# A nanobody against the helical face of a YCII-related protein

The surface covered by this nanobody was a patch of helices on a bacterial YCII-related domain-containing protein. Charged and polar side chains were mixed there with exposed tyrosine, methionine, proline and leucine, offering both hydrogen-bond partners and greasy spots to cover.

Target sequence: MKKQFVVFYFMKKEPEKIQKVVPSHVEYWKKRNLKKYMGGPFSDRSGGLITFEAENIEGATKIIMNDPFALENLIGNKWIKEWIVEHK

Starting nanobody: QVQLQESGGGLVQPGGSLRLSCTASESIFKNYAMGWYRQISGKERELVARINDLGFYTDYSDSVKGRFTITRDNTKNTVYLQMNSLKRGDTAVYYCNAKVYLDGKTKEIWGQGTQVTVSS

Modelled complex:
């Protein structure tokens, strides 16, 4: 049974490198094409929110680890939680 | 228990080519990004190339861009480094690496390394 996960994250202070990697980050999530995916930056672009289905916390963590932002060590603080959606 | 085994190193003349291979002992390899690092004698280990699990995102150090190409074949649990236009400065021990998530922790897994020597 698939579960919903939410990732809340903030970026490190490396704006030039982040800007360079953004297209790859967007392409990664497009190619992953996960069910119940929503994602995008906060309005101040300090970080973002991503939500998607995965089997378990290990599966969700693997998905995040392969994001170009994570590979380039550009993510500062992040939290990954299973989210029980009660209302839309 | 997950092990990485490099192969393909050797002696080559400047301008020559080598292809390194790194084979993982278990299927978890296909779920993670993989990288090649090198250690030039007397220096710290440095990133050479990295590829994500989907195989489309690659990253190269500036010193190898345009000369080295990383690829992967998940059916063989193998990542490759094609090294072209080799220079004497590429002489190093080359290591395969993956960062994996096991038992609630991130772990780095390293191969034993393979020597590449560029000399006339």
């Amino acid at each position: 049974m698939k579960k919903q996960f939410v990732v809340f994250y903030f970026m490190k202070k490396e704006p030039e490198k982040i800007q360079k990697v953004v297209p790859s980050h967007v392409e990664y999530w497009k190619k992953r094409n996960l069910k119940k995916y929503m994602g995008g930056p906060f309005s101040d672009r300090s970080g973002g929110l991503i939500t998607f289905e995965a089997e378990n916390i290990e599966g969700a963590t693997k998905i995040i680890m392969n994001d170009p932002f994570a590979l380039e060590n550009l993510i500062g603080n992040k939290w990954i939680k299973e989210w029980i959606v009660e209302h839309k | 228990q997950v092990q990485l085994q490099e192969s393909g190193g050797g002696l080559v003349q400047p301008g020559g080519s080598l292809r390194l291979s790194c084979t993982a002992s278990e299927s978890i390899f296909k779920n993670y990004a993989m990288g090649w690092y090198r250690q030039i004698s007397g220096k710290e280990r440095e990133l050479v190339a990295r590829i994500n699990d989907l195989g489309f995102y690659t990253d190269y150090s500036d010193s190898v861009k345009g000369r080295f190409t990383i690829t992967r074949d998940n059916t063989k649990n193998t990542v490759y480094l094609q090294m072209n236009s080799l220079k004497r400065g590429d002489t190093a021990v080359y290591y395969c690496n993956a960062k994996v998530y096991l038992d609630g922790k991130t772990k780095e897994i390293w191969g034993q390394g393979t020597q590449v020597t560029v000399s006339s």

Residues are numbered sequentially along each chain, without an antibody numbering scheme. All structures and effects on binding described here were inferred by computation, and none was measured.

In the starting model, N31, Y32 and A33 of the binder's CDR1 lay along target K62, M65, N66 and L71. In CDR2, D53 engaged target R32 and N66, L54 and F56 leaned on the helix carrying target Y28, and R50 and Y57 met the area around target L71 and E72. From CDR3, Y101 reached target E58, T61 and M65. A script chose the substitutions, and each candidate was built on and compared with the parent sequence, meaning the best design up to that point.

## The margins at target M65 and E72

Given V100L, the model expected greatly diminished binding. V100 in the binder's CDR3 had only grazed target M65, yet with leucine there the nanobody could not be placed reliably on the target. So light a contact does not explain the loss, and an effect on the shape of the loop is one possibility. The starting design remained the parent sequence.

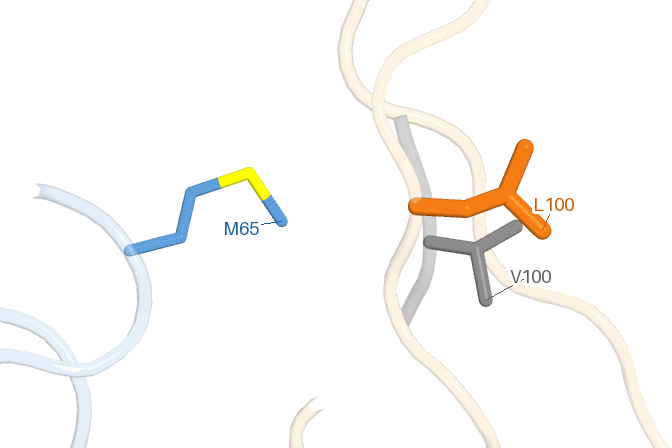
V100L beside target M65, with the old side chain in gray, the new one in orange and the target in blue. The close-ups each come from a single predicted structure, whose polar contacts are dashed; the text counts only contacts that most of the models share.

The binder with D59F was predicted to outbind the parent sequence. The aspartate in CDR2 had sat close to the negative charge of target E72, whereas the phenylalanine merely brushed that residue. Relief of repulsion therefore seems a likelier cause than new packing. The gain came even though binder R50 lost its salt bridge to target E72, D53 its backbone hydrogen bond to target N66, and Y57 its contact with target L71. D59F was carried forward.

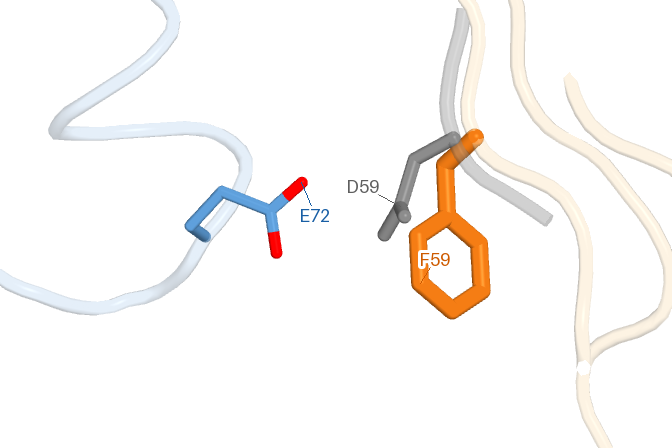
D59F next to target E72.

The complex with the binder bearing V100I was, by prediction, about as tight as with the parent sequence. Isoleucine skimmed target M65 as valine had, and binder T106 now settled against the same methionine. Both valine and isoleucine branch at the beta carbon, unlike leucine, which may be what this part of the loop preferred. Valine stayed.

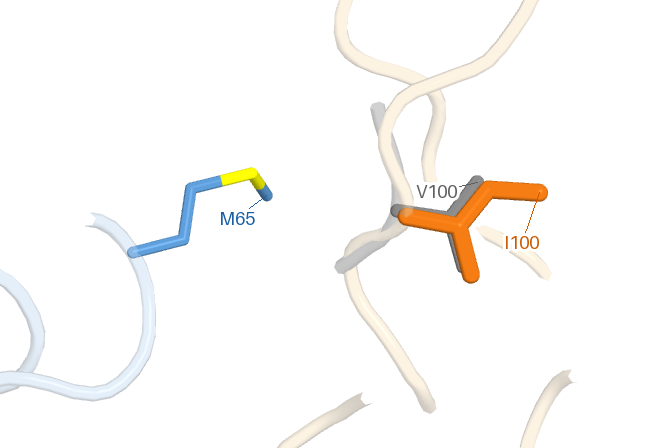
V100I next to target M65.

## Target K62 and the helix bearing Y28

Following N31D/F56T, the modelled complex showed improved binding. Binder D31 kept the asparagine's packing against target K62 and its backbone hydrogen bond to target N66, and added a salt bridge to the lysine. At binder position 56, phenylalanine had covered target E27, Y28 and K31, while threonine met only K31. Binder D53 and Y57 recovered the contacts lost with D59F, and Y32 came away from target M65. The new charge pair is an attractive explanation, but neither substitution was tested alone. Both entered the parent sequence.

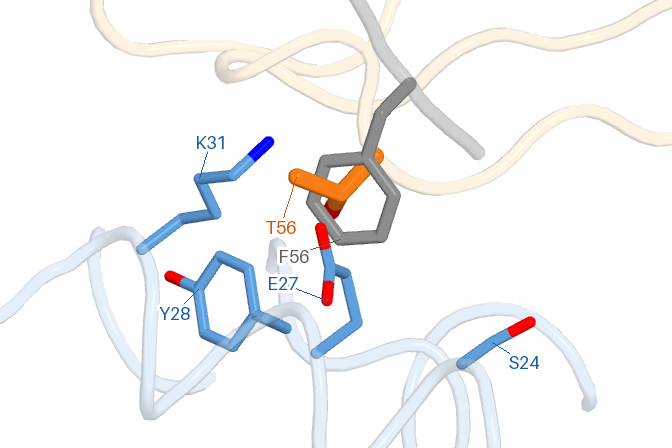
F56T with target S24, E27, Y28 and K31.

Honestly, the L54I mutant looked like a wash in the predictions. Leucine had rested against target Y28, K31 and R32, and isoleucine held on to Y28 and R32 while letting go of K31. Either aliphatic shape seemed adequate beside the tyrosine ring, and the lysine contact appeared dispensable. The parent sequence kept its leucine.

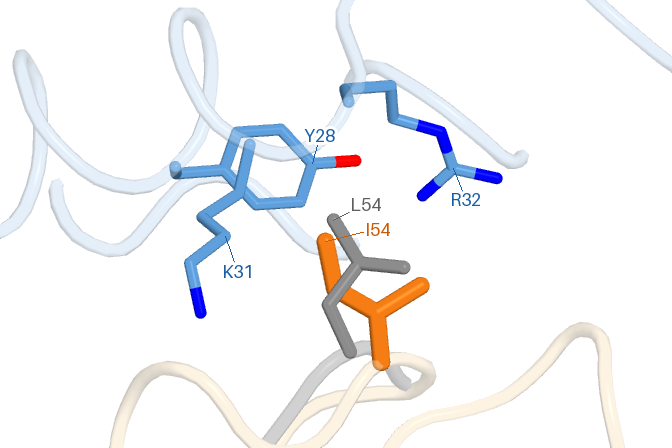
L54I among target Y28, K31 and R32.

## CDR2 and the CDR3 contact at target E58, T61 and M65

Variant L54Y/Y101T, modelled against the target, gave a large loss in affinity. No dependable binding arrangement emerged, so there were no new contacts to inspect. A tyrosine may have been too bulky where leucine had fitted against target Y28, K31 and R32, and a threonine may have been too short to span target E58, T61 and M65. Either could have done the damage, and neither was kept.

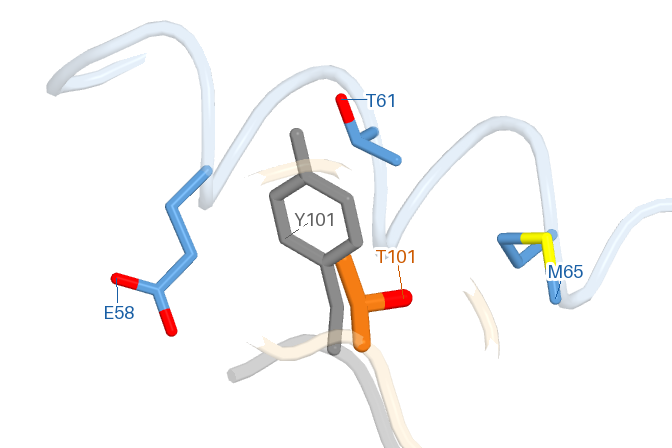
Y101T with target E58, T61 and M65.

With L54P/Y101H, the model expected much weaker binding. Proline retained only target Y28 among the leucine's partners, and histidine lay on target T61 and M65 without reaching E58. Binder N52 gained contact with target L71 as Y57 lost it, while D53 gave up a hydrogen bond and its packing with target N66. Proline restricts the backbone and could have disturbed its neighbour D53, though the smaller ring at position 101 may have contributed too. The candidate was dropped.

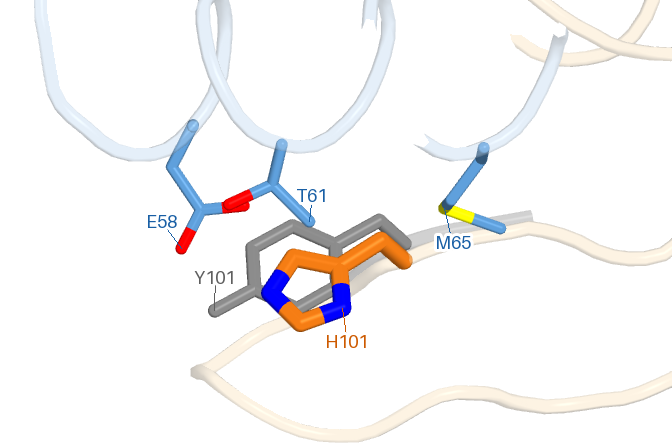
Y101H with target E58, T61 and M65.

The binder with Y57I/Y101H was predicted to fall far short of the parent sequence. It found no convincing position on the target and was discarded. Binder Y57 had spread over target S24, P68, L71 and E72 and formed a hydrogen bond with E72. Isoleucine offers neither a broad ring nor a hydroxyl, which makes it a plausible culprit, but the tyrosine at position 101 was removed at the same time.

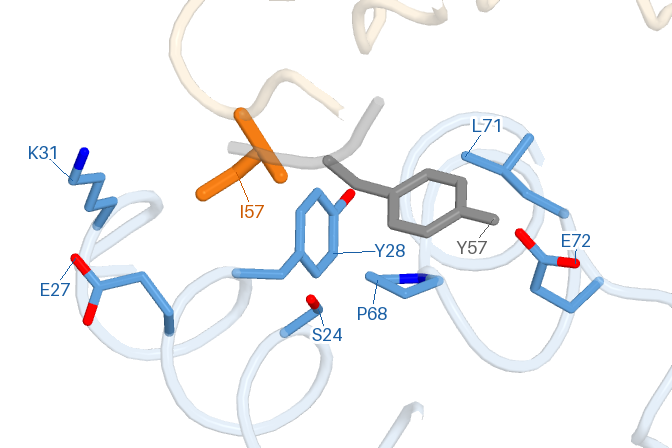
Y57I amid target S24, E27, Y28, K31, P68, L71 and E72.

## Around target R32 and N66

The complex formed with D53Y was computed to be far looser than that of the parent sequence. The binder's aspartate had made a salt bridge to target R32 while packing and hydrogen bonding with target N66. Tyrosine preserved only the backbone hydrogen bond to N66, and binder Y101 also slipped off target M65. A short carboxylate appears well suited to linking the arginine and the asparagine, which a large neutral ring could not do. D53 was retained.

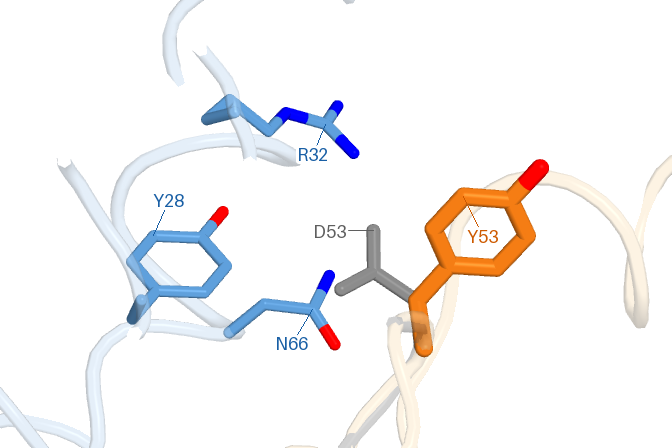
D53Y with target Y28, R32 and N66.

After D53T/Y101F, predicted binding was severely impaired. Threonine still nestled against target N66 and kept the backbone hydrogen bond, but the other hydrogen bond to N66 and the salt bridge to target R32 were gone. Phenylalanine covered target T61 and M65 but missed E58, suggesting that the tyrosine's hydroxyl supplied the extra reach. The cost could not be divided between the substitutions, and both were left behind.

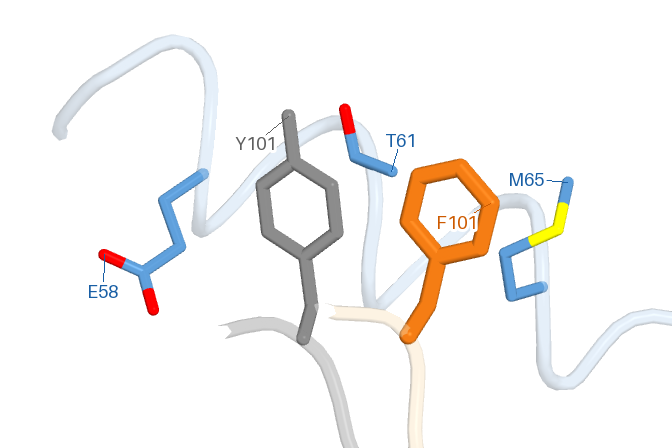
Y101F with target E58, T61 and M65.

Frankly, the Y32I mutant looked like a long step backward in the model. The CDR1 tyrosine had lain against target K62, whereas isoleucine left that residue and made only glancing contact with target N66. An aromatic face is a good partner for the long hydrocarbon stem of a lysine, and the ring may also have helped to hold CDR1 in shape. The tyrosine stayed.

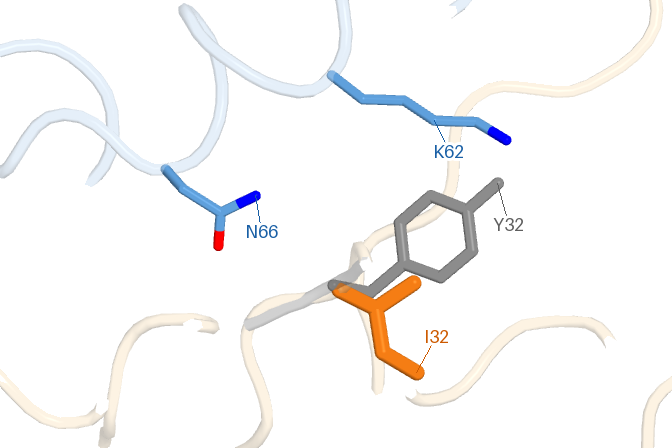
Y32I near target K62 and N66.

## Across the helices, from target S24 to E72

Variant T56Y came out with a loss in predicted affinity. Where threonine had touched just target K31, tyrosine packed against target E27, Y28 and K31 and hydrogen bonded to the backbone of S24 and Y28. Binder Y32 also regained target M65. Against that, binder D53 lost its backbone hydrogen bond to target N66, and L54 parted from target K31. The ring may have won its contacts by shifting the rest of CDR2, so that a richer local fit made a poorer interface overall. Threonine was kept.

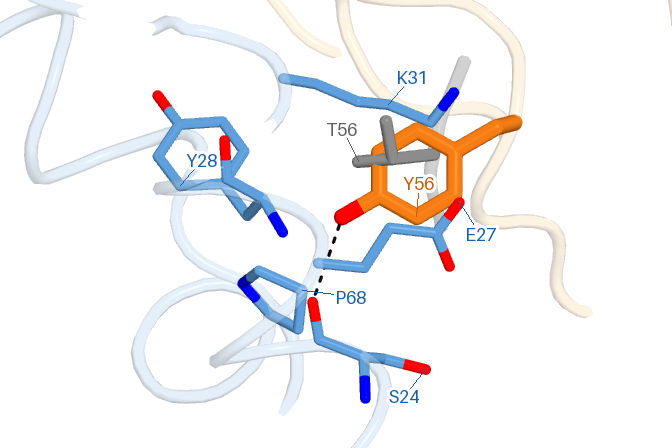
T56Y with target S24, E27, Y28, K31 and P68.

Given D31A/D53N, binding was expected to be sharply diminished. Binder A31 still touched target K62 and N53 still touched target N66, and both kept their backbone hydrogen bonds to N66. The salt bridges to target K62 and R32 disappeared, however, along with the other hydrogen bond from position 53 to N66. A new backbone hydrogen bond from binder L54 to target K31 did not compensate. With the packing largely preserved, the missing charges are the natural suspects. The parent sequence was unchanged.

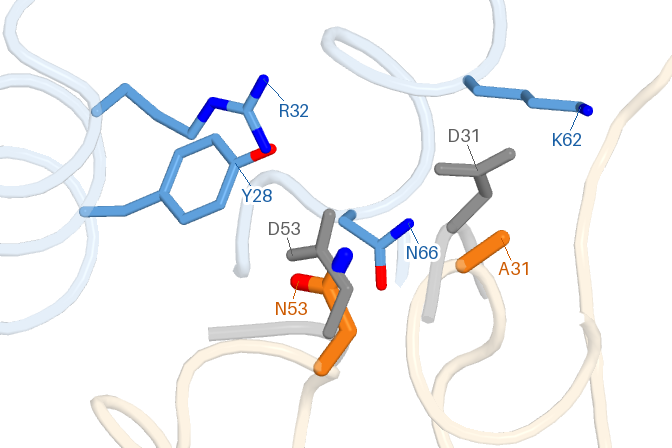
D31A and D53N with target Y28, R32, K62 and N66.

The binder with D53N/K99R underperformed the parent sequence in the predictions. Asparagine, though nearly the same shape as aspartate, again lacked the salt bridge to target R32 and a hydrogen bond to target N66. In CDR3, K99 had pressed against target M65, while arginine only flicked past M65 and L71. The result fitted a need for negative charge at position 53, although the arginine may have shared the blame. Neither substitution was adopted.

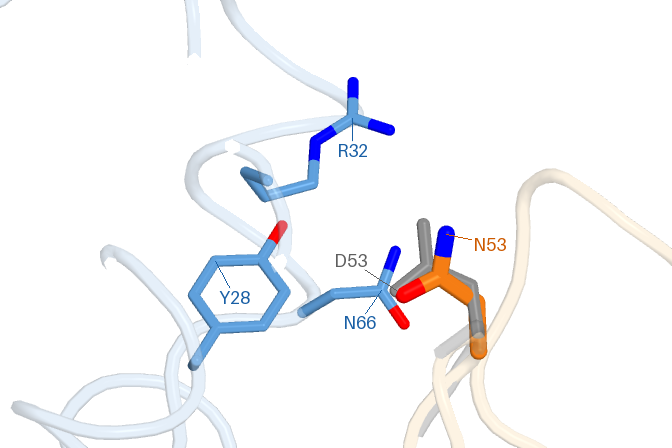
D53N with target Y28, R32 and N66.

The complex carrying T56S/Y101N was predicted to be much looser. Serine traded the threonine's packing on target K31 for faint contact with Y28 and K31. Asparagine kept target M65 but surrendered E58 and T61. Both substitutions made side chains smaller and more polar, so reduced coverage of the helices is a reasonable reading. This candidate was also set aside.

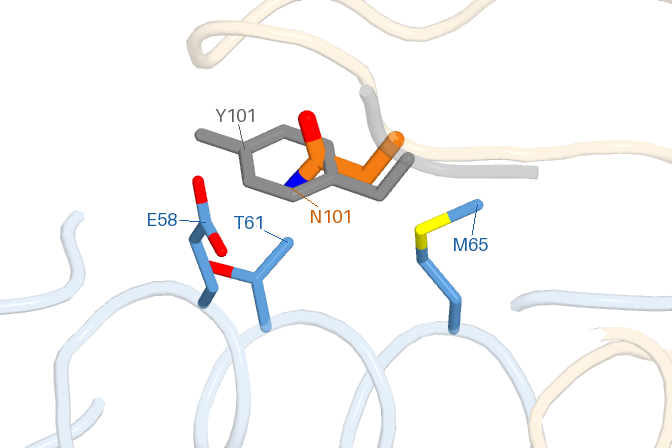
Y101N with target E58, T61 and M65.

Following L54M/V100L, the computed complex showed impaired binding. Methionine met the same target Y28, K31 and R32 as leucine had, and binder position 100 still only grazed target M65, so the contacts offer no explanation. Suspicion falls on V100L because it had fared badly alone, albeit in an earlier parent sequence, but that does not clear the methionine. Neither was carried forward.

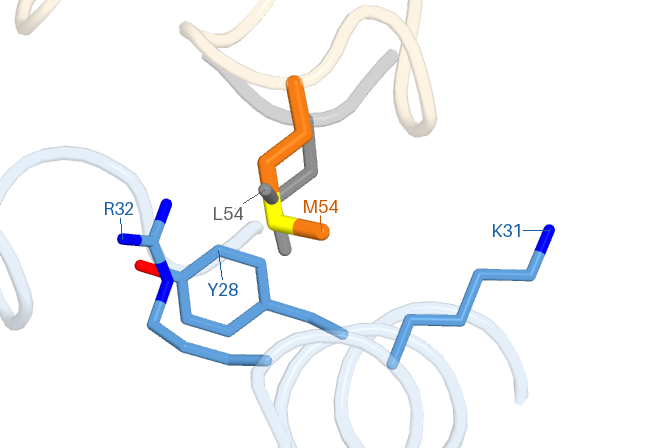
L54M among target Y28, K31 and R32.

The Y57R/T106S mutant looked like a major setback for predicted binding. The model could not settle on a complex, and the pair was rejected. Arginine might seem a natural partner for target E72, but it lacks the aromatic ring that had covered target P68 and L71. Binder T106 had been only in marginal contact with target M65, so the lost tyrosine is the likelier cause, although position 100 had shown that light contacts can mislead.

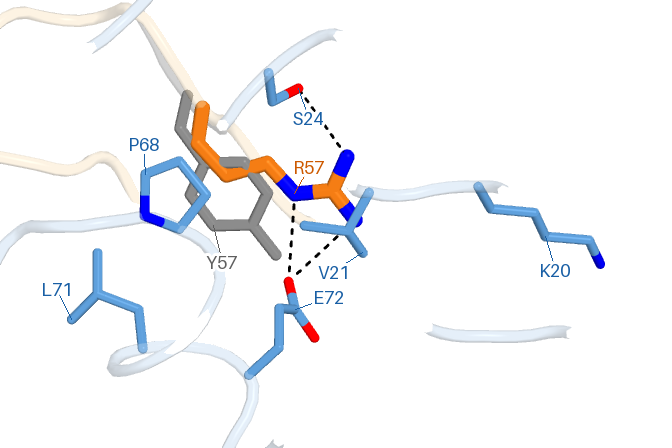
Y57R amid target K20, V21, S24, P68, L71 and E72.

For variant F59Q/Y101N, the calculation gave a loss in affinity. Glutamine did more than the phenylalanine it replaced, packing against target L71 and E72 and hydrogen bonding to E72 and the backbone of L71. Asparagine at position 101, however, lost target E58 and scarcely reached T61 and M65. Binder L54 and Y57 also came away from target K31 and L71, respectively. These losses apparently outweighed anything the glutamine offered, and the parent sequence stood.

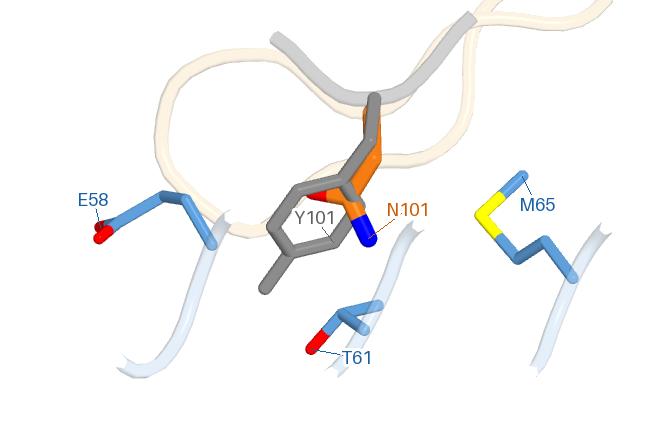
Y101N beside target E58, T61 and M65.

Given F29I/L54I, the model expected improved binding. Binder position 29, in CDR1, had no persistent contact with the target as either residue. I54 rested on target Y28 alone, giving up the leucine's contacts with K31 and R32, while binder Y32 regained target M65. Since L54I alone had been neutral in the same parent sequence, the gain probably came from F29I or from the combination. A subtle reseating of CDR1 is conceivable, but the contacts do not establish it. Both substitutions were kept.

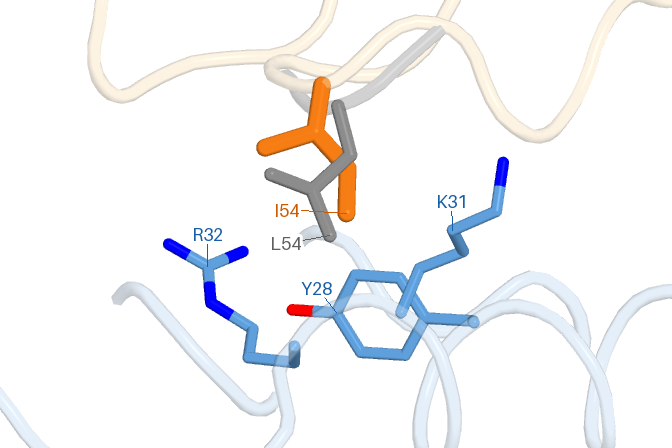
L54I with target Y28, K31 and R32.

## The interface as a whole

The best design carried F29I/N31D/L54I/F56T/D59F. It was predicted to bind far better than the starting nanobody, and its interface was modelled with confidence.

Final nanobody: QVQLQESGGGLVQPGGSLRLSCTASESIIKDYAMGWYRQISGKERELVARINDIGTYTFYSDSVKGRFTITRDNTKNTVYLQMNSLKRGDTAVYYCNAKVYLDGKTKEIWGQGTQVTVSS

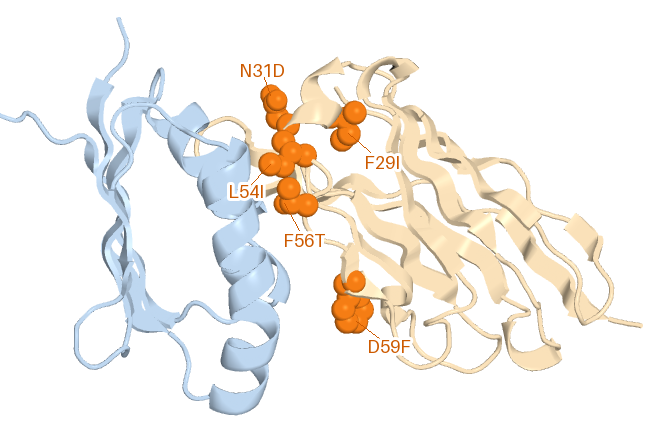
The whole final complex, with the target in pale blue, the binder in pale orange and the side chains that differ from the start as orange spheres.

The predictions favored a binder that met the target's basic residues with short acids. The clearest case was D53, which paired with target R32 and joined binder D31, A33 and N52 in hydrogen bonding to target N66. Every candidate that replaced it did worse. D31 opposite target K62 followed the same logic, although that position never changed alone.

They also favored tyrosines over the greasy parts of the helices: Y32 on target K62 and M65, Y57 on target P68, L71 and E72, and Y101 on target E58, T61 and M65. The evidence was direct for Y32 and came from paired substitutions for the others. Around these anchors, the preferred binder had leucine or isoleucine at 54 against target Y28, a compact threonine at 56, an uncharged residue at 59 and valine or isoleucine at 100, with isoleucine at 29 favored in the company of I54.

On these predictions, the things to avoid are an acid at binder position 59 beside target E72, loss of the charge at 53, smaller residues in place of the interface tyrosines, leucine at 100, and tyrosine at 56, despite the extra contacts it made.